Q: A methionine at the very start of the target chain sits in the site this nanobody faces. The target is a bacterial NYN domain-containing protein.

Target: MKRLNVYIDGFNLYFGMVNSGLSSCKWLDVQSLAMNIKSDSHILNETKYFTSRISNNPDKQKRQNIYLEALQTTSISIMYGQFRNQPMKCTQCSYFWYDSKEKMTDVNIATSMMTDAFTDNFDVAFLISGDSDLVPPVAAIRSLFPQKEIWVVLPPGRESNALKKVASGSFVLGKKKLQQSQLPNEVTSKYGMVLKKPPSWC

Starting nanobody: QVQLVESGGGLVQPGGRLRLSCAASGFPSSRLVMQWYRQSPGTERELVAAIASNGKATDYGDSVKGRFTISRDNAKTTVYLEMNSLKPEDTATYYCSALRRAQSYWGRGTQVTVSS

This is the structural model for those sequences.
């Protein structure tokens, strides 16, 4: 039996589902997903969900807040990055605006995986992401801790040959596993409030 | 060197309750995935419950879901199994187990007997 930690790149997984025609699976219980994709030789330890709070669209922010609050009723750890406003300028007109860009999610994933490896908190890690910017931490852990396994679990439509080459193994998340890992339509928060699946996520 | 000592087993009537305890020593408990297994004579050991090192994630065998609760107190280096609505089929030796580096460490076990 091996200790399993699961590290989830929240936006990479979300857009993988949306862009692959699996938008109906967005109300995802990532703790159940981790349990459903592990092997019988694994004992699930920590599941860490890496995301950033949406700040530039009130309707999307509202839906995200409901989802994150529902996830907090599960056993996962939610790790937040930051959005930073970046000044943007049209090169053909005088229009000026601020664009919110997600920062630090990759750094938080990398730091968390490296910290957990150095402190011996897992034997096997699943990285749920297709982001090739995560190659360095995967390669580093495998070099420094050759007895630890890093498996890359690719969201739908989010392949990365570079990640596959440095990982101990890889597989693609199937539609069936995503469909089997949905939160209930209504979730009672830790404070007794009823959280409802956003209607647009049906 | 992980050492595990179970306690709290005994004889109980059907529908009764028991609380098992497992004291762990010899390694920081905050880095151990802890488990309860059980075994009846002539059967293989089966997983009853597991708990993550931080105490958040739990898992249960299908036959005990909703009746048994695993918990841990890392300050006391102790893992608990609350057993409710006990059935004769729950009669077994219960083992505490710690998992580290794909190696399992085992206690000596405690007997639970559910009989009228």
């Amino acid at each position: 039996m091996k200790r399993l930690n699961v590290y989830i790149d929240g936006f990479n997984l979300y857009f993988g589902m949306v862009n692959s025609g699996l938008s109906s699976c967005k109300w995802l219980d990532v703790q159940s997903l981790a349990m459903n994709i592990k092997s019988d030789s694994h004992i699930l330890n920590e599941t860490k969900y890496f995301t950033s709070r949406i700040s530039n669209n009130p309707d999307k922010q509202k839906r995200q807040n409901i989802y994150l609050e529902a996830l907090q009723t599960t056993s996962i750890s939610i790790m937040y990055g930051q959005f930073r406003n970046q000044p943007m300028k049209c090169t053909q007109c005088s229009y000026f605006w601020y664009d919110s860009k997600e920062k630090m999610t990759d750094v938080n994933i990398a730091t968390s995986m490296m910290t957990d490896a150095f402190t011996d908190n897992f034997d096997v890690a699943f990285l749920i992401s297709g982001d090739s910017d995560l190659v360095p931490p995967v390669a580093a852990i495998r070099s420094l801790f050759p007895q630890k396994e890093i498996w890359v679990v690719l969201p739908p439509g989010r392949e990365s040959n570079a990640l596959k080459k440095v990982a101990s193994g890889s597989f693609v998340l199937g539609k069936k596993k995503l469909q089997q890992s949905q939160l209930p339509n209504e979730v009672t928060s830790k404070y007794g409030m009823v959280l409802k699946k956003p209607p647009s996520w049906c | 060197q992980v050492q595990l000592v179970e306690s709290g087993g005994g004889l109980v009537q059907p529908g009764g309750r028991l609380r098992l305890s497992c004291a762990a020593s010899g390694f920081p408990s905050s880095r151990l995935v802890m488990q309860w297994y059980r075994q009846s004579p002539g059967t293989e050991r089966e997983l009853v419950a597991a708990i993550a090192s931080n105490g958040k994630a739990t898992d249960y065998g299908d036959s005990v879901k909703g009746r048994f609760t695993i918990s841990r107190d890392n300050a006391k280096t102790t893992v608990y199994l609350e057993m409710n609505s006990l059935k004769p089929e729950d009669t077994a030796t219960y083992y505490c187990s710690a998992l580290r580096r794909a190696q399992s460490y085992w206690g000596r076990g405690t007997q639970v007997t559910v009989s009228s």

Where do they meet?

A: Every structure and effect here is a model's prediction, plausible but not experimentally verified. Numbering is sequential along each chain, with no antibody scheme. The binder's CDR1 lies against target R3, I43 and N45, CDR2 against M35, N45, E46 and S75, and CDR3 against M1, K2, R3, I43, D120 and D123.

Q: Is A52->G with S104->N a predicted gain in affinity?

A: Yes, predicted affinity improves, making this the running best. In CDR2, A52 rested on target N45, while G52 only grazes L44 and N45. In CDR3, position 104 goes from no steady contact to brushing target M1. Binder Q35 loses target I43. These contacts don't explain the gain.

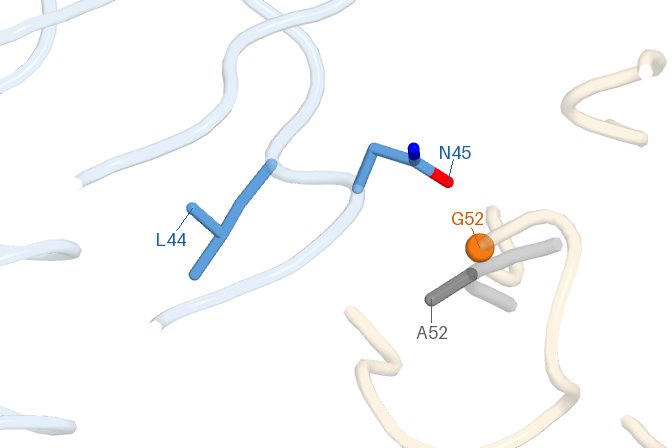
A52->G beside target L44 and N45, with the old side chain gray, the new orange and target residues blue. Dashes in these pictures mark polar contacts in a single prediction; a bond that most other predictions lack is treated as absent in the text.

Q: Is the D59->Y, R101->K variant predicted to bind more strongly?

A: No, it appears far weaker, with no reliable pose. Binder D59 touched target M35 and paired with K38, while R101 formed a salt bridge with target D120 and a backbone hydrogen bond to D123. Tyrosine lacks aspartate's charge and lysine lacks arginine's broad tip, so either could be responsible.

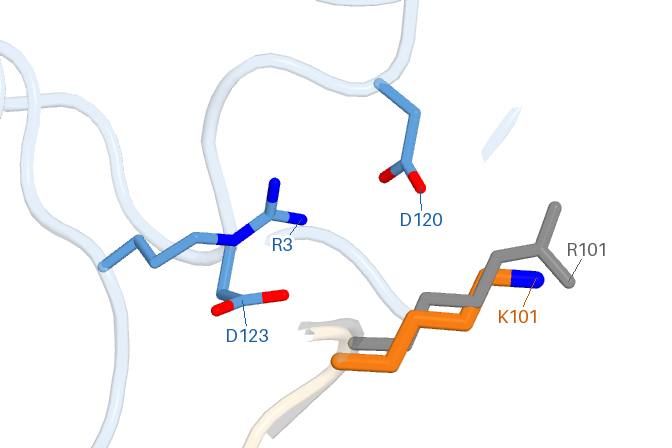
R101->K near target R3, D120 and D123.

Q: Is S53->R bad news for binding?

A: Yes, predicted binding suffers badly, and the model cannot place the binder with confidence. S53 hydrogen-bonded to target N45 through both backbone and side-chain contacts. Arginine is probably too long for that close fit.

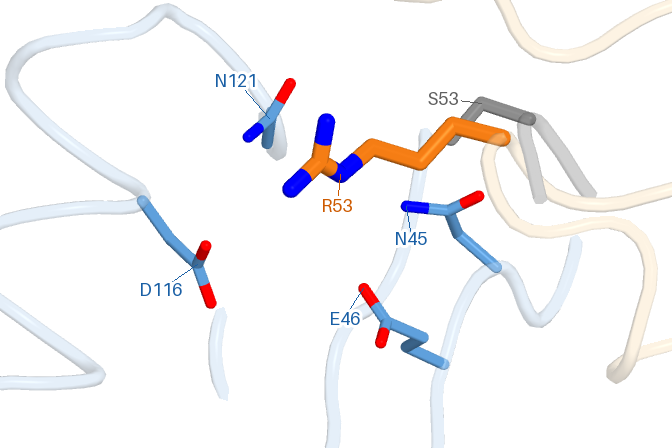
S53->R near target N45, E46, D116 and N121.

Q: How would you classify G52->P with R101->S: enhancing, neutral or detrimental?

A: Strongly detrimental in the prediction, leaving the pose uncertain. Proline may constrain the loop beside target L44 and N45, and serine cannot replace R101's salt bridge to target D120.

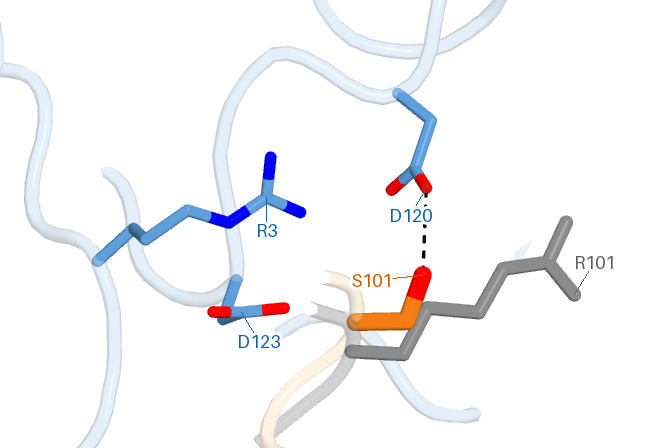
R101->S near target R3, D120 and D123.

Q: True or false: with A50->V and L99->Y, predicted binding falls below the running best.

A: True, it is expected to bind less well. Binder A50 and L99 both leaned on target I43, but V50 hardly reaches it and Y99 leaves it, keeping M1, K2 and R3 and hydrogen-bonding to M1's backbone. Binder R31 and S53 gain bonds to target E46, while R31 loses its bond to R3 and A102 loses K2. Poorer hydrophobic cover of I43 may outweigh the polar gains.

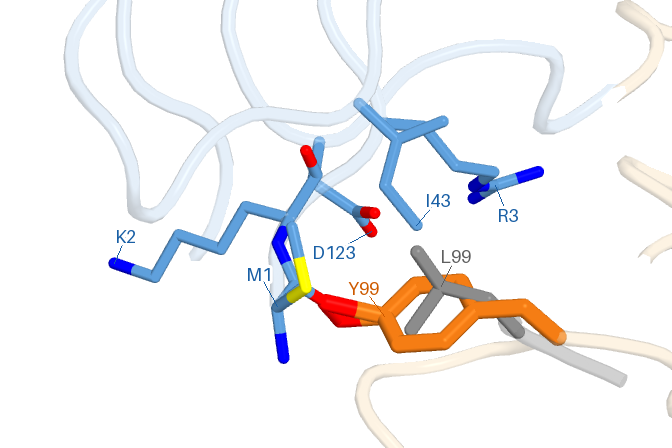
L99->Y among target M1, K2, R3 and I43.

Q: Does G52->D with L99->I raise predicted affinity?

A: No, it falls sharply, and no dependable pose emerges. Aspartate puts a charge beside target L44 and N45. Isoleucine branches nearer the backbone than leucine, which might spoil the fit against target M1, K2, R3 and I43.

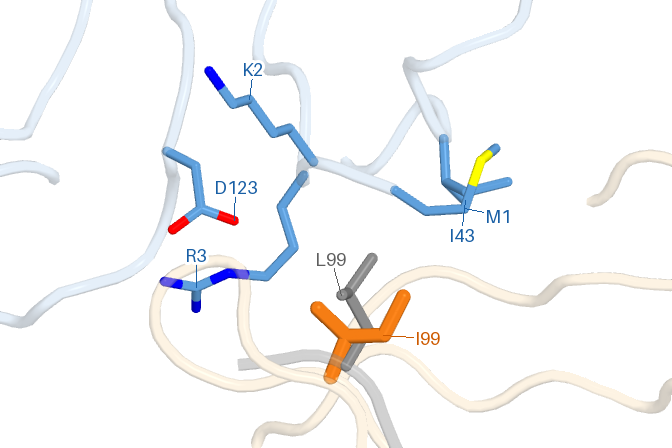
L99->I overlaid on the earlier pose, near target M1, K2, R3 and I43.

Q: Is a design with S30->T, G52->R and R101->Y expected to bind more tightly?

A: No, it looks much weaker, without a convincing placement. Binder S30 only skimmed target N121. Likelier causes are added bulk at 52 and loss of the charge facing target D120.

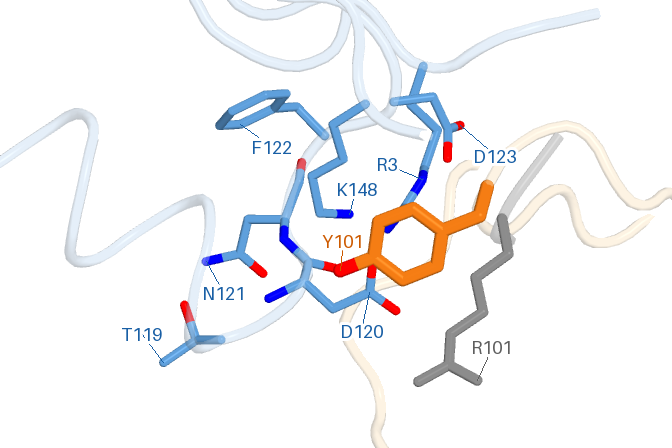
R101->Y overlaid on the earlier pose, near target R3, D120 and D123.

Q: Does A102->S hurt binding?

A: No, predicted binding rises, and this becomes the running best. A102 sat against target K2 with a backbone hydrogen bond to D123, whereas S102 lightly touches M1, K2 and D123. Binder R31 trades its bond to target R3 for one to N121. A hydroxyl may suit these charged surroundings, though the contacts show no clear cause.

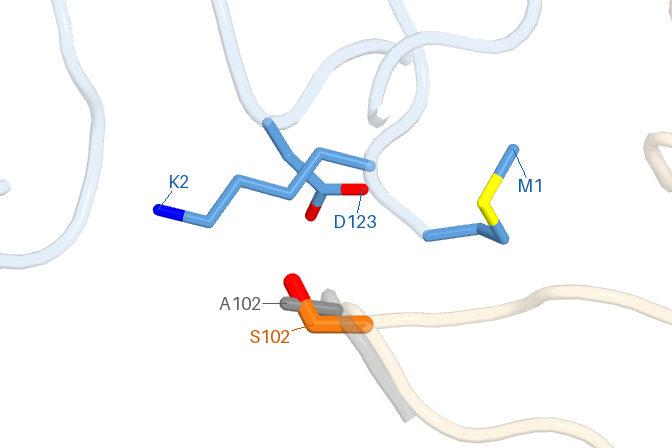
A102->S beside target M1, K2 and D123.

Q: Are S53->T, N54->R and D59->L together enhancing, neutral or detrimental?

A: Heavily detrimental, the model suggests, and it finds no trustworthy pose. The original residues hydrogen-bonded to target N45 and E46 and paired with K38, respectively. With all three altered, the culprit is unclear.

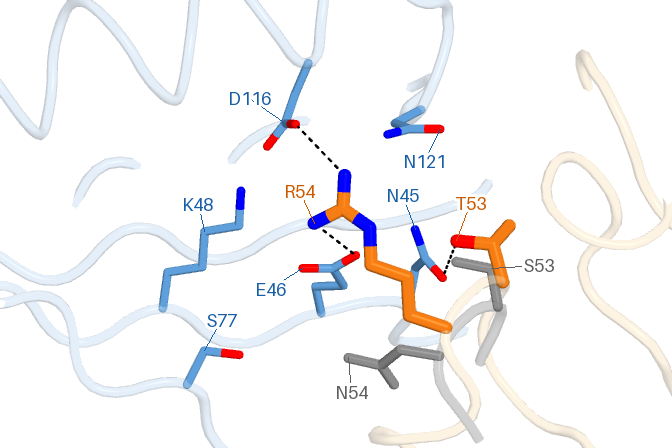
S53->T and N54->R near target N45 and E46.

Q: True or false: V33->D, A57->Q and L99->E leave predicted binding weaker than the running best.

A: True, it is predicted to be far weaker, with the pose unresolved. Binder V33 and L99 covered target R3 and I43, and A57 met L44. Acids might attract R3, but burying them against I43 is probably costly.

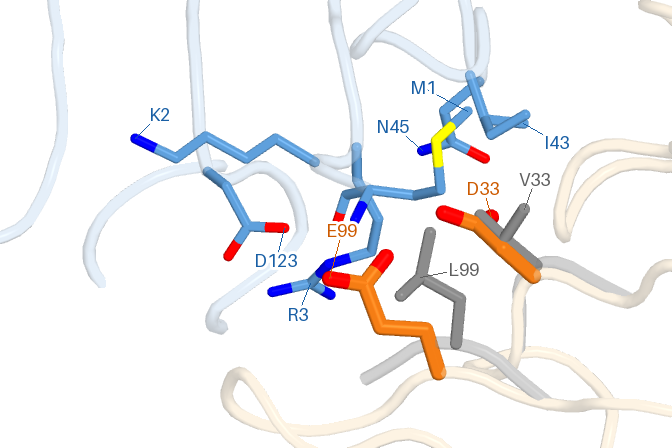
V33->D and L99->E overlaid on the earlier pose, near target R3, I43 and N45.

Q: Do G52->S, S53->N and L99->V bring a gain in affinity?

A: No, computed affinity drops. S52 now presses on target N45, N53 keeps only the backbone hydrogen bond to it, and the shorter V99 loses K2. Binder A57 loses target L44, and R31 loses N121. New bonds from binder R31 to target R3 and T119, and from N104 to M1, apparently don't compensate.

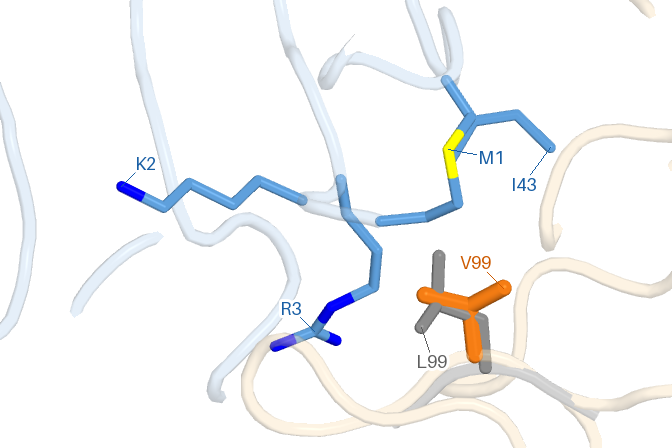
L99->V near target M1, K2, R3 and I43.

Q: Is the G52->F, N54->D variant predicted to bind more strongly?

A: No, it appears much weaker, and its placement is unreliable. Phenylalanine may crowd target L44 and N45, while aspartate could repel target E46, N54's hydrogen-bond partner.

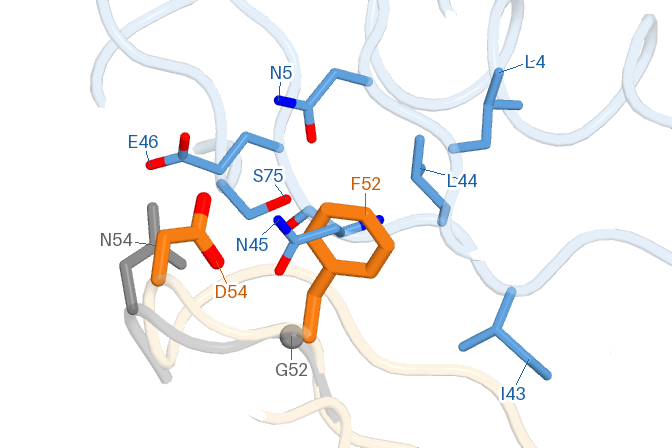
G52->F and N54->D overlaid on the earlier pose, near target L44, N45 and E46.

Q: Is N54->T with S102->A bad news for binding?

A: No, the prediction is about level, so the running best stands. T54 gives up the hydrogen bond to target E46 for a glancing contact, while A102 regains its backbone bond to D123. The effects may offset each other.

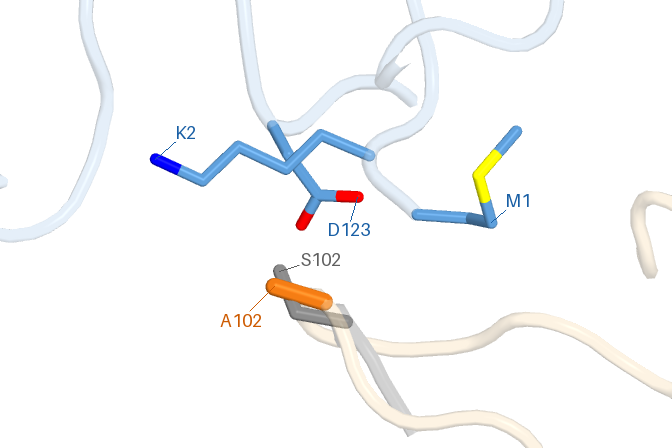
S102->A beside target M1, K2 and D123.

Q: Which is L99->V with R101->I: enhancing, neutral or detrimental?

A: Severely detrimental as modelled, with no settled pose. V99 still allowed a pose in an earlier design, so suspicion falls on I101, which cannot form a salt bridge with target D120.

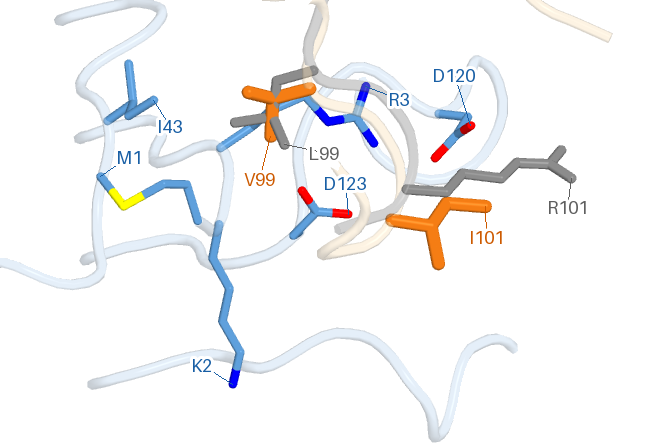
L99->V and R101->I near target M1, K2, R3, I43, D120 and D123.

Q: True or false: with N54->T and A57->V, the binder falls behind the running best.

A: False, it is predicted to bind better and takes over as the running best. T54 nestles against target E46 instead of hydrogen-bonding to it. V57 extends alanine's contact with target L44 to N45, and binder K56 gains a hydrogen bond to target S77. Fuller packing plausibly helps, though neither mutation appears alone.

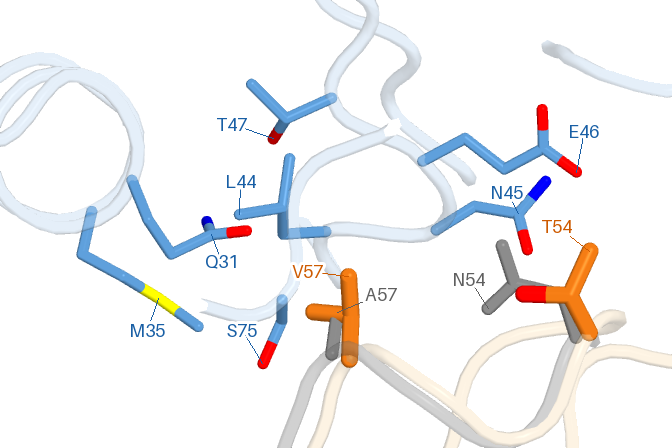
N54->T and A57->V near target L44, N45 and E46.

Q: Do S29->F, L32->A and Q103->K increase affinity?

A: Yes, predicted affinity improves, and all three are kept. Positions 29 and 32 have no steady target contact before or after, and K103 newly brushes target M1. Binder R31 gains hydrogen bonds involving target R3 and T119, and R101 gains one to D123, while A50 loses I43. The benefit may come indirectly, through loop shape.

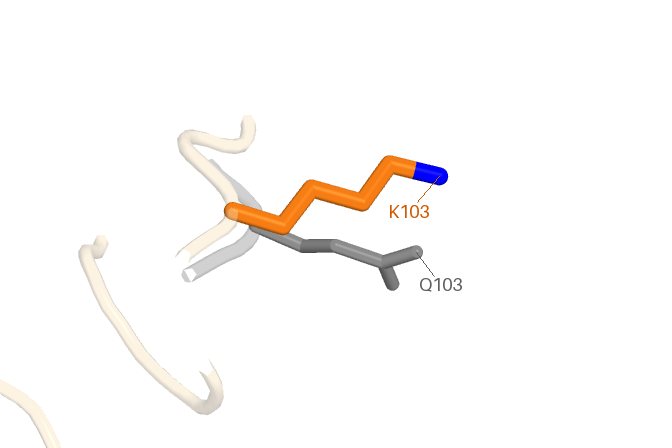
Q103->K, with no target residue close enough to draw.

Q: Which design is best overall?

A: That last one, which has a confidently modelled interface and far better predicted binding than the start. It carries S29->F, L32->A, A52->G, N54->T, A57->V, A102->S, Q103->K and S104->N.

Final nanobody: QVQLVESGGGLVQPGGRLRLSCAASGFPFSRAVMQWYRQSPGTERELVAAIGSTGKVTDYGDSVKGRFTISRDNAKTTVYLEMNSLKPEDTATYYCSALRRSKNYWGRGTQVTVSS

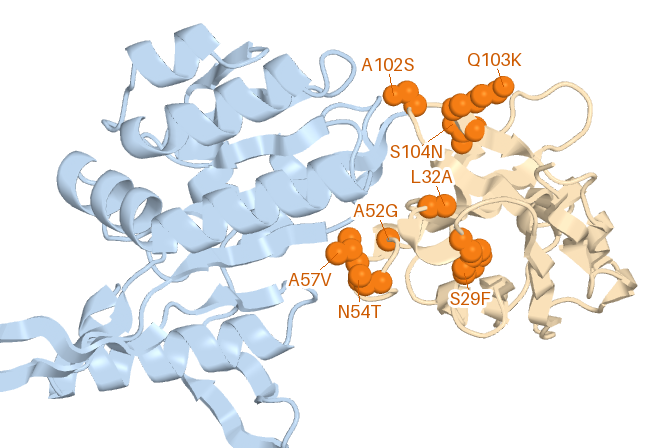
The final complex, with the target pale blue, the binder pale orange and side chains that differ from the start as orange spheres.

Q: What does this target want from a binder?

A: The predictions favor hydrophobic V33 and L99 over target R3 and I43, arginines at 100 and 101 facing D120, and R31 bonding to R3 and T119. Along target L44 to E46, they favor compact residues: G52, hydrogen-bonding S53, T54 and V57. Binder D59 stays against target M35, and polar S102 and N104 suit the chain's start.

They disfavor arginine at 53, bulk or charge at 52, acids near target I43 or E46, and replacing D59, L99 or R101. Most of those warnings come from combined mutations, so individual blame remains an inference.